# Fitting a minibinder to a PAAR domain-containing protein

Target, a PAAR domain-containing protein from Pseudomonadota: MKVPACLGDPTSHGGKIITASSSYVFHSRKAAVLDDLVSCPIHGDNPIVESGDGFSDEGRSLVVSGCRSRCGAVVLPGDAGVTIR

Starting binder, 91 residues: SIEVPDPEGKTITAVPETPNRIVADVVDDKGRSIRVIFDLEPDGDNVDMTGRVFSANGKLLEEVELEIEAPYLEDLIKQFIVMAFRQYLLQ

A model of the two together, with the target as the first chain:
């Protein structure tokens, strides 16, 4: 199950998405793309290094749940109201 | 029908072709075009959507398959059309 990742969505390391650079909005929150940042209470702020397929914003695919940041955190599903197959 | 402002200041109209299909023909200021097709199937409070973008010569450029809460479907359609314009026409 893949859900578009938006500003404020949690990660498996106890952090959250803190930047979201796409123009897509789901439930009033902007969606993140590759290189957007997550916070991490263990490893500090670091970039998301994976993205999904489809849903491009000017050549950048949206981050989806399951994508990882540089420190190894996994983006957890948030409340985007959309599930991508 | 759904009216969508494009980044060049024109209006894109997405029209029902059938009860389960919406089509938007999108043209830029240079006469280049894409066609965006949404196939929709209600599923309770949600809608299953397949969105496809085609070039003027019929080449499939992009396809997404998703499920979305029904009240938010129109907003997603508008966003997808604008992003397709930016991705395939304003590059």
């Amino acid at each position: 199950m893949k859900v578009p990742a938006c500003l404020g969505d949690p990660t498996s390391h106890g952090g959250k998405i803190i930047t979201a650079s796409s123009s897509y909005v789901f439930h009033s929150r902007k969606a993140a793309v590759l290189d957007d940042l997550v916070s991490c209470p263990i490893h500090g702020d670091n970039p998301i290094v994976e993205s999904g397929d489809g849903f491009s914003d000017e050549g950048r695919s949206l981050v989806v749940s399951g994508c990882r940041s540089r420190c190894g955190a996994v983006v957890l599903p948030g409340d985007a109201g959309v599930t991508i197959r | 029908s759904i009216e969508v402002p494009d980044p060049e200041g024109k209006t894109i109209t997405a029209v029902p072709e059938t009860p389960n299909r919406i089509v938007a023909d999108v043209v830029d200021d240079k006469g280049r075009s894409i066609r965006v097709i949404f196939d929709l199937e209600p599923d309770g409070d949600n809608v299953d959507m397949t969105g496809r973008v085609f070039s003027a010569n019929g080449k499939l450029l992009e396809e997404v398959e998703l499920e979305i809460e029904a009240p938010y479907l129109e907003d997603l359609i508008k966003q997808f059309i604008v992003m397709a314009f930016r991705q395939y026409l304003l590059q």

The site has two parts. Binder strand 6 runs alongside the target's G81 to R85, pairing backbone to backbone, while its V64, L66 and I68 meet a hydrophobic patch around target F55 and V82. Binder helix 1 lies across the target loops at S23 to H27 and F55 to G59.

All structures and binding changes here are computed, not measured. Each step alters the current lead, the best design so far, and substitutions always refer to the binder.

## The strand edge and its surroundings

Problem 1. Are E65D and L76F likely to hurt the interaction with the target?

Solution. Yes, predicted binding is weaker. On strand 6, D65 keeps the backbone pairing with target R85 and adds a salt bridge. On the helix, L76 touches target F55, whereas the larger F76 also reaches Y24 and F26. Farther along, the helix loses contact with target S23 and G59, so the ring may displace it, but this step cannot separate the substitutions. Neither is kept.

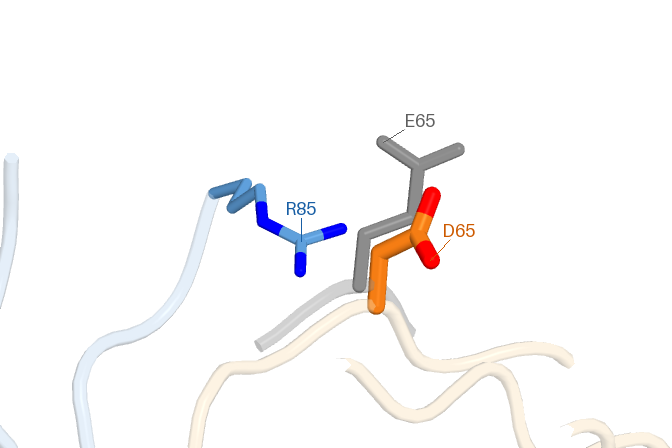
E65D beside target R85, with the old side chain gray, the new one orange and target residues blue. Throughout, dashed lines are the polar contacts of just the one model drawn; the text goes by what most predictions agree on, which may be fewer bonds.

Problem 2. Does E62D make the binder stick better?

Solution. No, predicted binding stays roughly where it was. E62, on strand 6, hydrogen-bonds to the backbone of target F55, while the shorter aspartate makes no lasting contact. That bond appears dispensable, and the lead is unchanged.

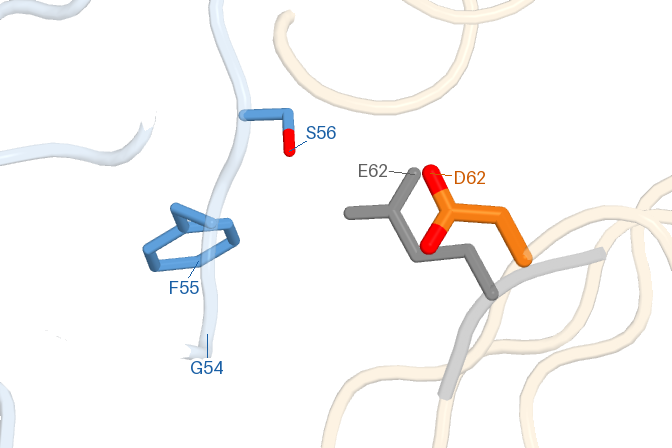
E62D near target G54, F55 and S56.

Problem 3. Is the binder worse than the current lead after I81L and M83Q?

Solution. No, it is predicted to bind better, and both helix substitutions carry forward. Position 81 has no stable target contact either way. Q83 retains methionine's contacts with target Y24 and D57, and its amide may suit this partly polar surface. Binder E67 also gains a salt bridge to target R85, although binder Q87 loses a hydrogen bond to target E58. Neither substitution can be credited alone.

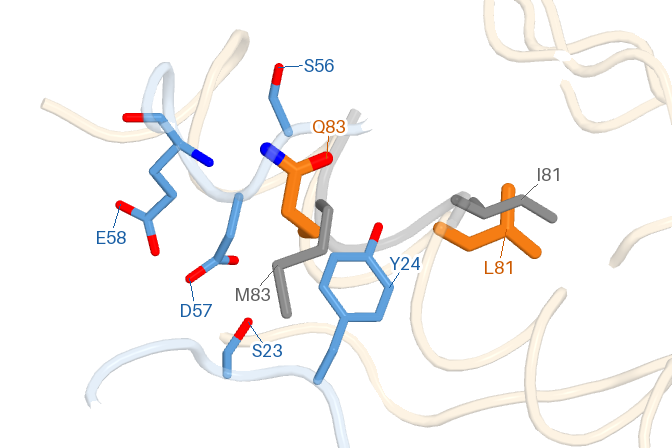
M83Q and I81L, with target Y24, D57 and E58.

Problem 4. In the model, do D48N and T50I tighten or loosen the complex?

Solution. They tighten the modelled complex and join the lead. On strand 5, position 48 trades its salt bridge with target R85 for a hydrogen bond, and position 50 stays clear of the target. Isoleucine suits a strand and might steady the fold, but the contacts do not explain the gain.

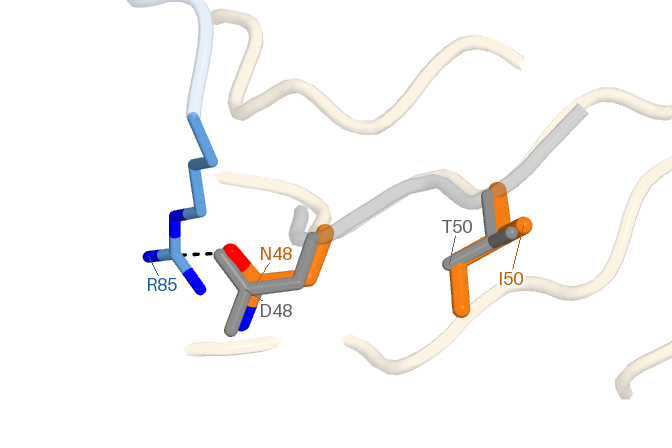
D48N and T50I, with target R85.

## The helix and the target's loops

Problem 5. Relative to the current lead, is the Q83N variant tighter or looser?

Solution. Neither; predicted affinity is about equal. Q83 rests against target Y24, D57 and E58. The shorter N83 keeps Y24, hydrogen-bonds to D57 and gives up E58. Either amide seems acceptable, and Q83 stays.

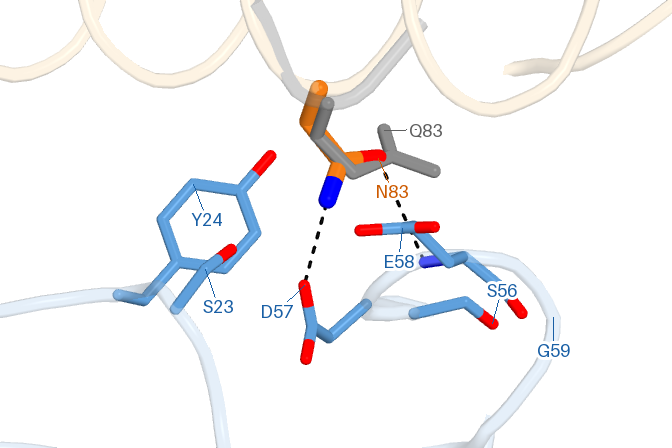
Q83N among target Y24, D57 and E58.

Problem 6. Are E69Q and Q83K likely to harm binding?

Solution. Yes, predicted binding falls sharply. On strand 6, Q69 keeps the backbone pairing with target G81 and removes a like charge near target D79, but loses the hydrogen bond to target H27. K83 touches target Y24 and D57 without forming a salt bridge, and binder E67 loses its bridge to target R85. Charge changes that look sensible beside acidic residues bring no net benefit here.

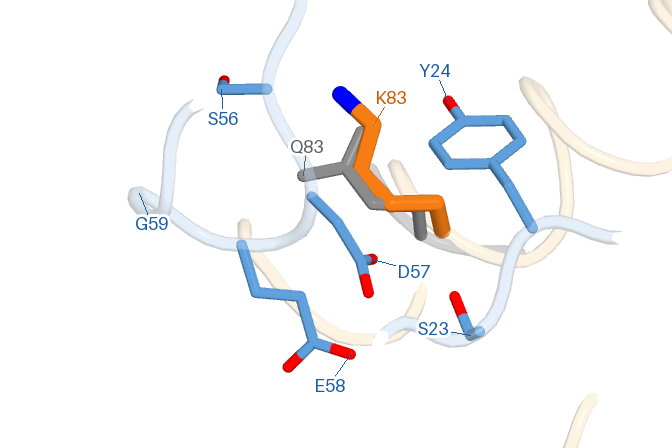
Q83K near target Y24, D57 and E58.

Problem 7. Do Y72G and L76E improve the binder's grip?

Solution. No, predicted binding is much worse, and the model cannot place the binder reliably. In the lead, Y72 leans on target H27, and L76 on target Y24 and F55. Glycine removes a ring and tends to destabilize helices, while glutamate puts charge against aromatic residues. Either could be responsible.

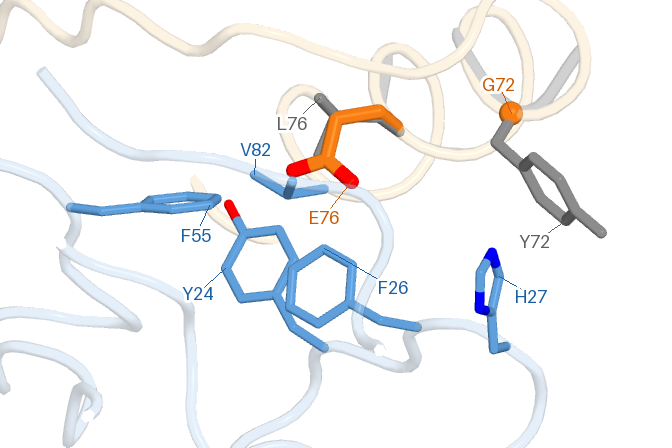
L76E and Y72G laid onto the lead's pose, with target Y24, H27 and F55.

Problem 8. Do F80Y and Q83F leave a worse binder than the current lead?

Solution. Yes, far worse by prediction, with no trustworthy docking arrangement. F80 only grazes target Y24, so an added hydroxyl may disturb the binder's own packing. F83 would bring a bulky ring toward the acidic target D57 and E58. Without a dependable structure, both explanations are tentative.

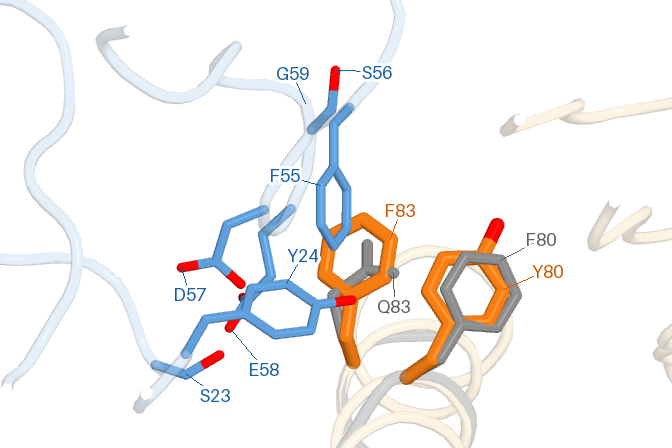
Q83F and F80Y laid onto the lead's pose, with target Y24, D57 and E58.

Problem 9. Do E63Q and Y72N tighten or loosen the modelled complex?

Solution. They loosen it greatly in the model, and the binder docks differently. Position 63, on strand 6, goes from brushing target G54 to brushing I84. Position 72 leaves target H27 and hydrogen-bonds to S23 instead. Together with step 7, this suggests that tyrosine helps seat the helix, though neither step isolates it.

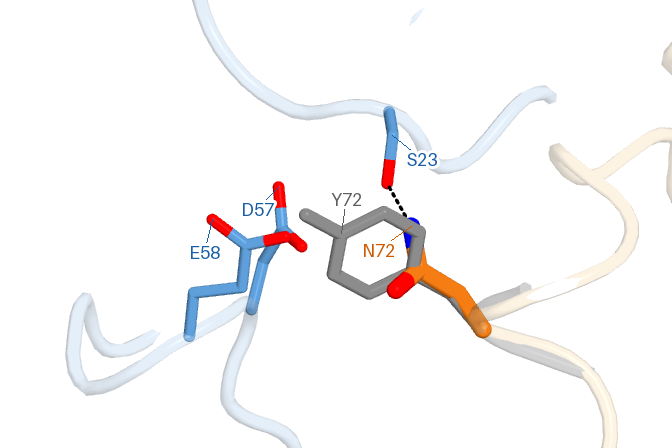
Y72N near target S23, D57 and E58, with the old binder laid onto the new pose.

## The middle of strand 6 and the adjoining helix

Problem 10. Is the variant with E65I and L66Y tighter or looser than the current lead?

Solution. It is predicted to be much looser, and its placement is uncertain. Isoleucine removes the acid beside target R85. Tyrosine brings bulk and a hydroxyl to where L66 nestles against target F55 and V82. Both changes plausibly disrupt the strand's fit.

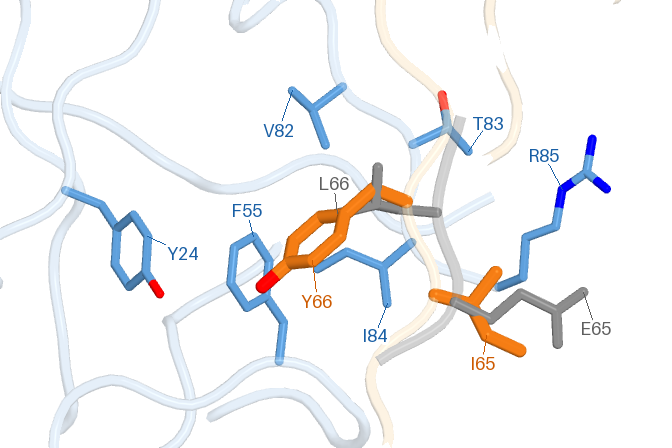
L66Y and E65I laid onto the lead's pose, with target F55, V82 and R85.

Problem 11. Is L66F likely to hurt the interaction?

Solution. Yes, the predicted loss is large. F66 touches target F55 and V82 just as leucine does, while binder Q87 loses contact with target E58. Since this substitution stands alone, it suggests that hydrophobicity is not enough at 66: a rigid ring probably fits the space poorly.

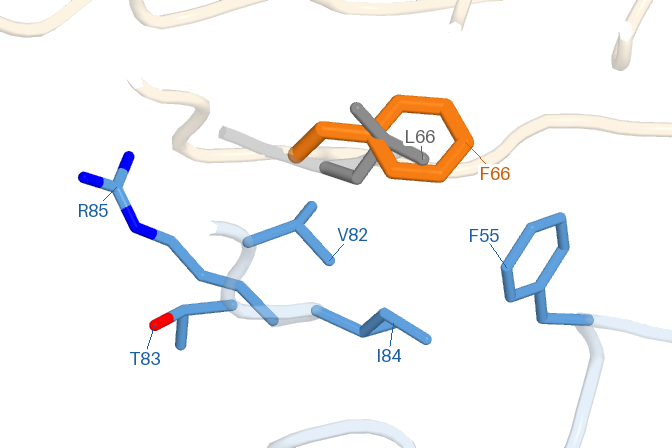
L66F against target F55 and V82.

Problem 12. Does E65D alone make the binder stick better?

Solution. Yes, predicted binding improves, and D65 enters the lead. The shorter acid keeps the backbone pairing with target R85 and adds a salt bridge, apparently holding its charge in a better position. Binder N48 and E67 exchange their polar bonds to R85 for simple contact, and binder L66 reaches target I84. This points to L76F as the liability in step 1, although the lead has changed since then.

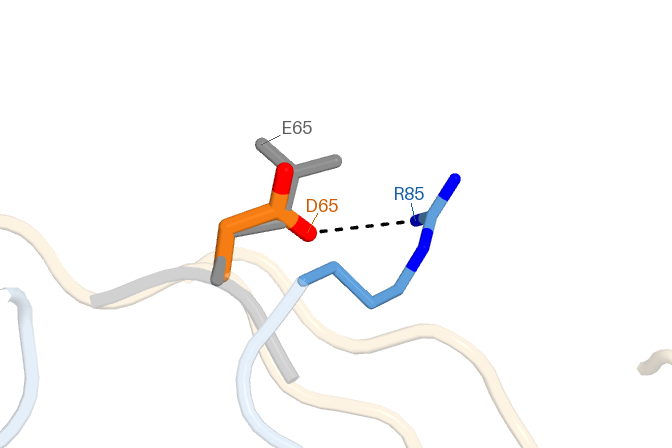
E65D beside target R85.

Problem 13. Is the binder worse after L76F and Q79L?

Solution. Yes, it is expected to bind far more weakly. L76 only skims target Y24, F26 and F55, whereas F76 presses against F26, F55 and V82. L79 still touches target Y24 but cannot make glutamine's hydrogen bond to the backbone of target V25. Binder Q83 and Q87 also lose contact with target D57 and E58, respectively. As in step 1, a ring at 76 accompanies losses farther along the helix.

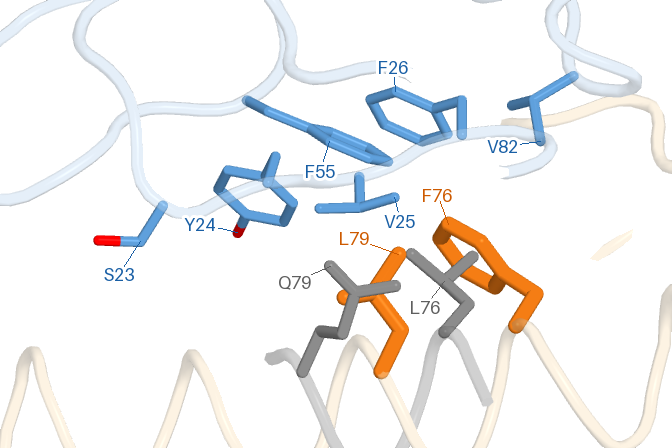
Q79L and L76F, with target Y24, V25, F26 and F55.

Problem 14. In the model, do I68N and Q83A tighten or loosen the complex?

Solution. They loosen the modelled complex severely, leaving no reliable placement. Asparagine puts a polar group where I68 covers target V82, and alanine is probably too short to replace Q83 against target Y24 and D57. Their separate costs are unknown.

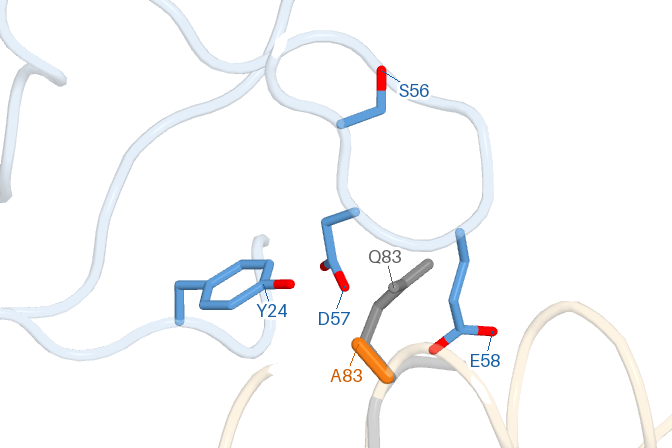
Q83A laid onto the lead's pose, with target Y24 and D57.

Problem 15. Relative to the current lead, do L66I and I68F give a tighter or looser binder?

Solution. Predicted binding is much looser. I66 still meets target F55, V82 and I84, and F68 still meets V82. However, binder E69 loses its backbone pairing with target G81. The reshaped side chains may pry that end of the strand away.

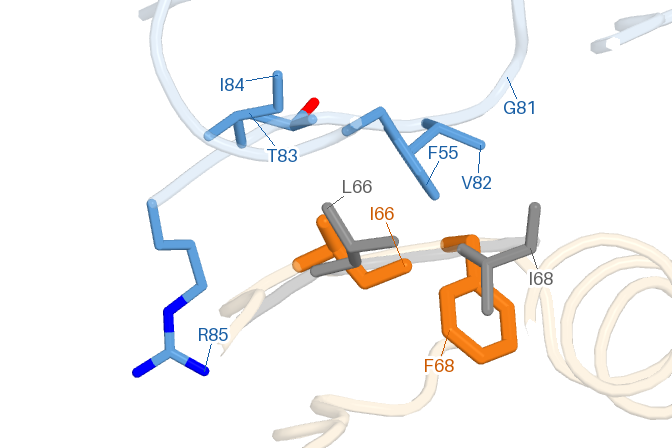
L66I and I68F, with target F55, G81, V82 and I84.

## The hydrophobic patch and its polar rim

Problem 16. Are L66W and R86D likely to damage binding?

Solution. Yes, heavily, according to the prediction. W66 keeps target F55 and V82 but trades I84 for Y24. On the helix, R86 lies against target E58, so aspartate sets acid beside acid. Crowding and repulsion probably outweigh the new hydrogen bonds from binder Y72 to the target's V25 and F26 backbone.

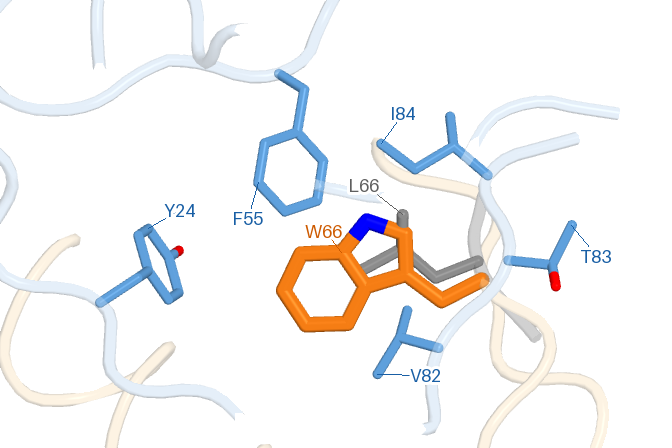
L66W among target Y24, F55, V82 and I84.

Problem 17. Do E69D and R86Q strengthen the binder's hold?

Solution. No, predicted binding is worse. D69 keeps the pairing with target G81 and remains near the like charge of target D79, but loses the bond to target H27, which binder Y72 takes up. Neutral Q86 scarcely reaches target E58, and binder I68 slips off target V82. The length of E69 and the charge of R86 may both matter.

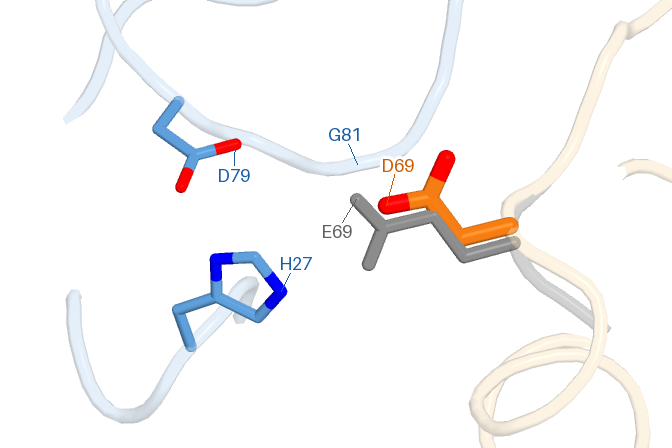
E69D near target H27, D79 and G81.

Problem 18. Do D65Q and Q87E make a worse binder than the current lead?

Solution. Yes, the predicted drop is large. Q65 retains the backbone pairing with target R85 but forfeits the salt bridge, and binder L66 loses target I84. E87 leaves target E58 and hydrogen-bonds to S56, perhaps because added negative charge is unwelcome on this acidic loop.

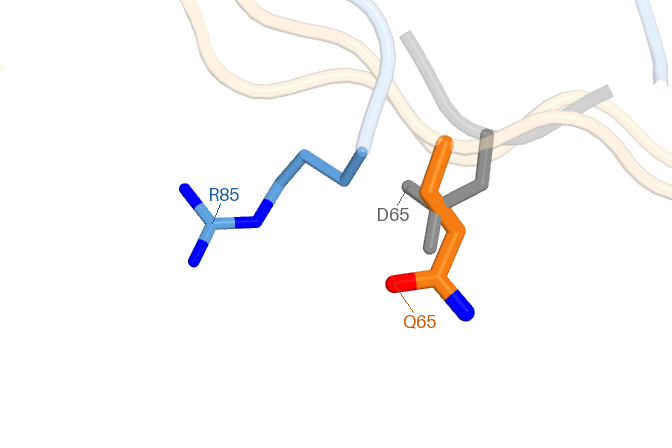
D65Q beside target R85.

Problem 19. Do I68W and Q79W tighten or loosen the modelled complex?

Solution. The computed complex is far looser, with the binder in a different orientation. W68 abandons target V82 for a surface that includes target V3, P4 and F55. W79 reaches target V3, P4 and F26 but lacks the hydrogen bond to the V25 backbone. The large rings probably cannot fit the original arrangement.

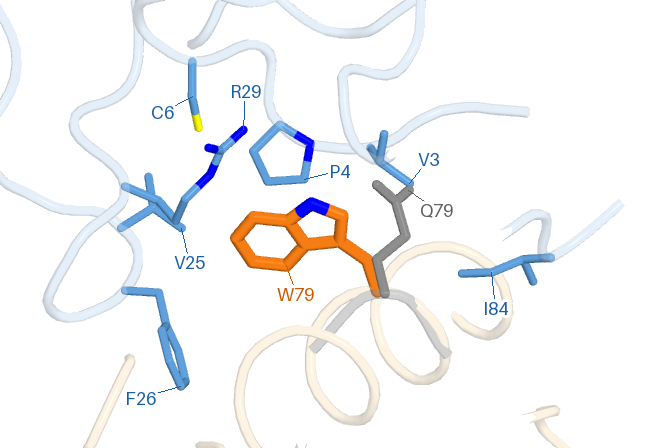
Q79W with target V3, P4, V25 and F26, the old binder laid onto the new pose.

## What this target wants

The best design is the lead from step 12, carrying D48N, T50I, E65D, I81L and M83Q. It is predicted to bind far better than the start, with a confidently modelled interface.

Final binder: SIEVPDPEGKTITAVPETPNRIVADVVDDKGRSIRVIFDLEPDGDNVNMIGRVFSANGKLLEEVDLEIEAPYLEDLIKQFLVQAFRQYLLQ

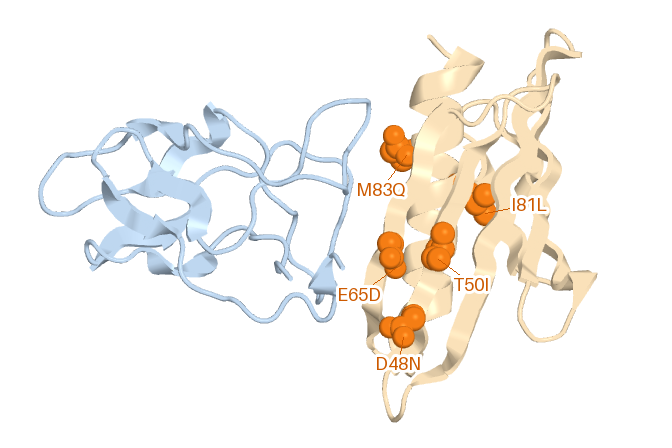
The final complex, with the target pale blue, the binder pale orange and side chains that differ from the start as orange spheres.

The predictions favor a binder strand paired with target G81, T83 and R85, with aliphatic V64, L66 and I68 covering the patch formed by target F55, V82 and I84. They favor acids at either end: a short D65 for target R85 and a longer E69 for target H27.

On the helix, they favor Y72 against target H27, a modest leucine at 76 and Q79 bonded to the target's V25 backbone. An amide at 83 suits target Y24 and D57, while R86 and Q87 face target E58. Most of these preferences come from paired substitutions, so they are less certain than those for D65 and L66.

The predictions argue against rings at binder positions 66, 68 and 76, added acids beside target E58, and changes that break the strand pairing. Extra hydrophobic contact appears to be a poor trade when it unseats the strand or the helix.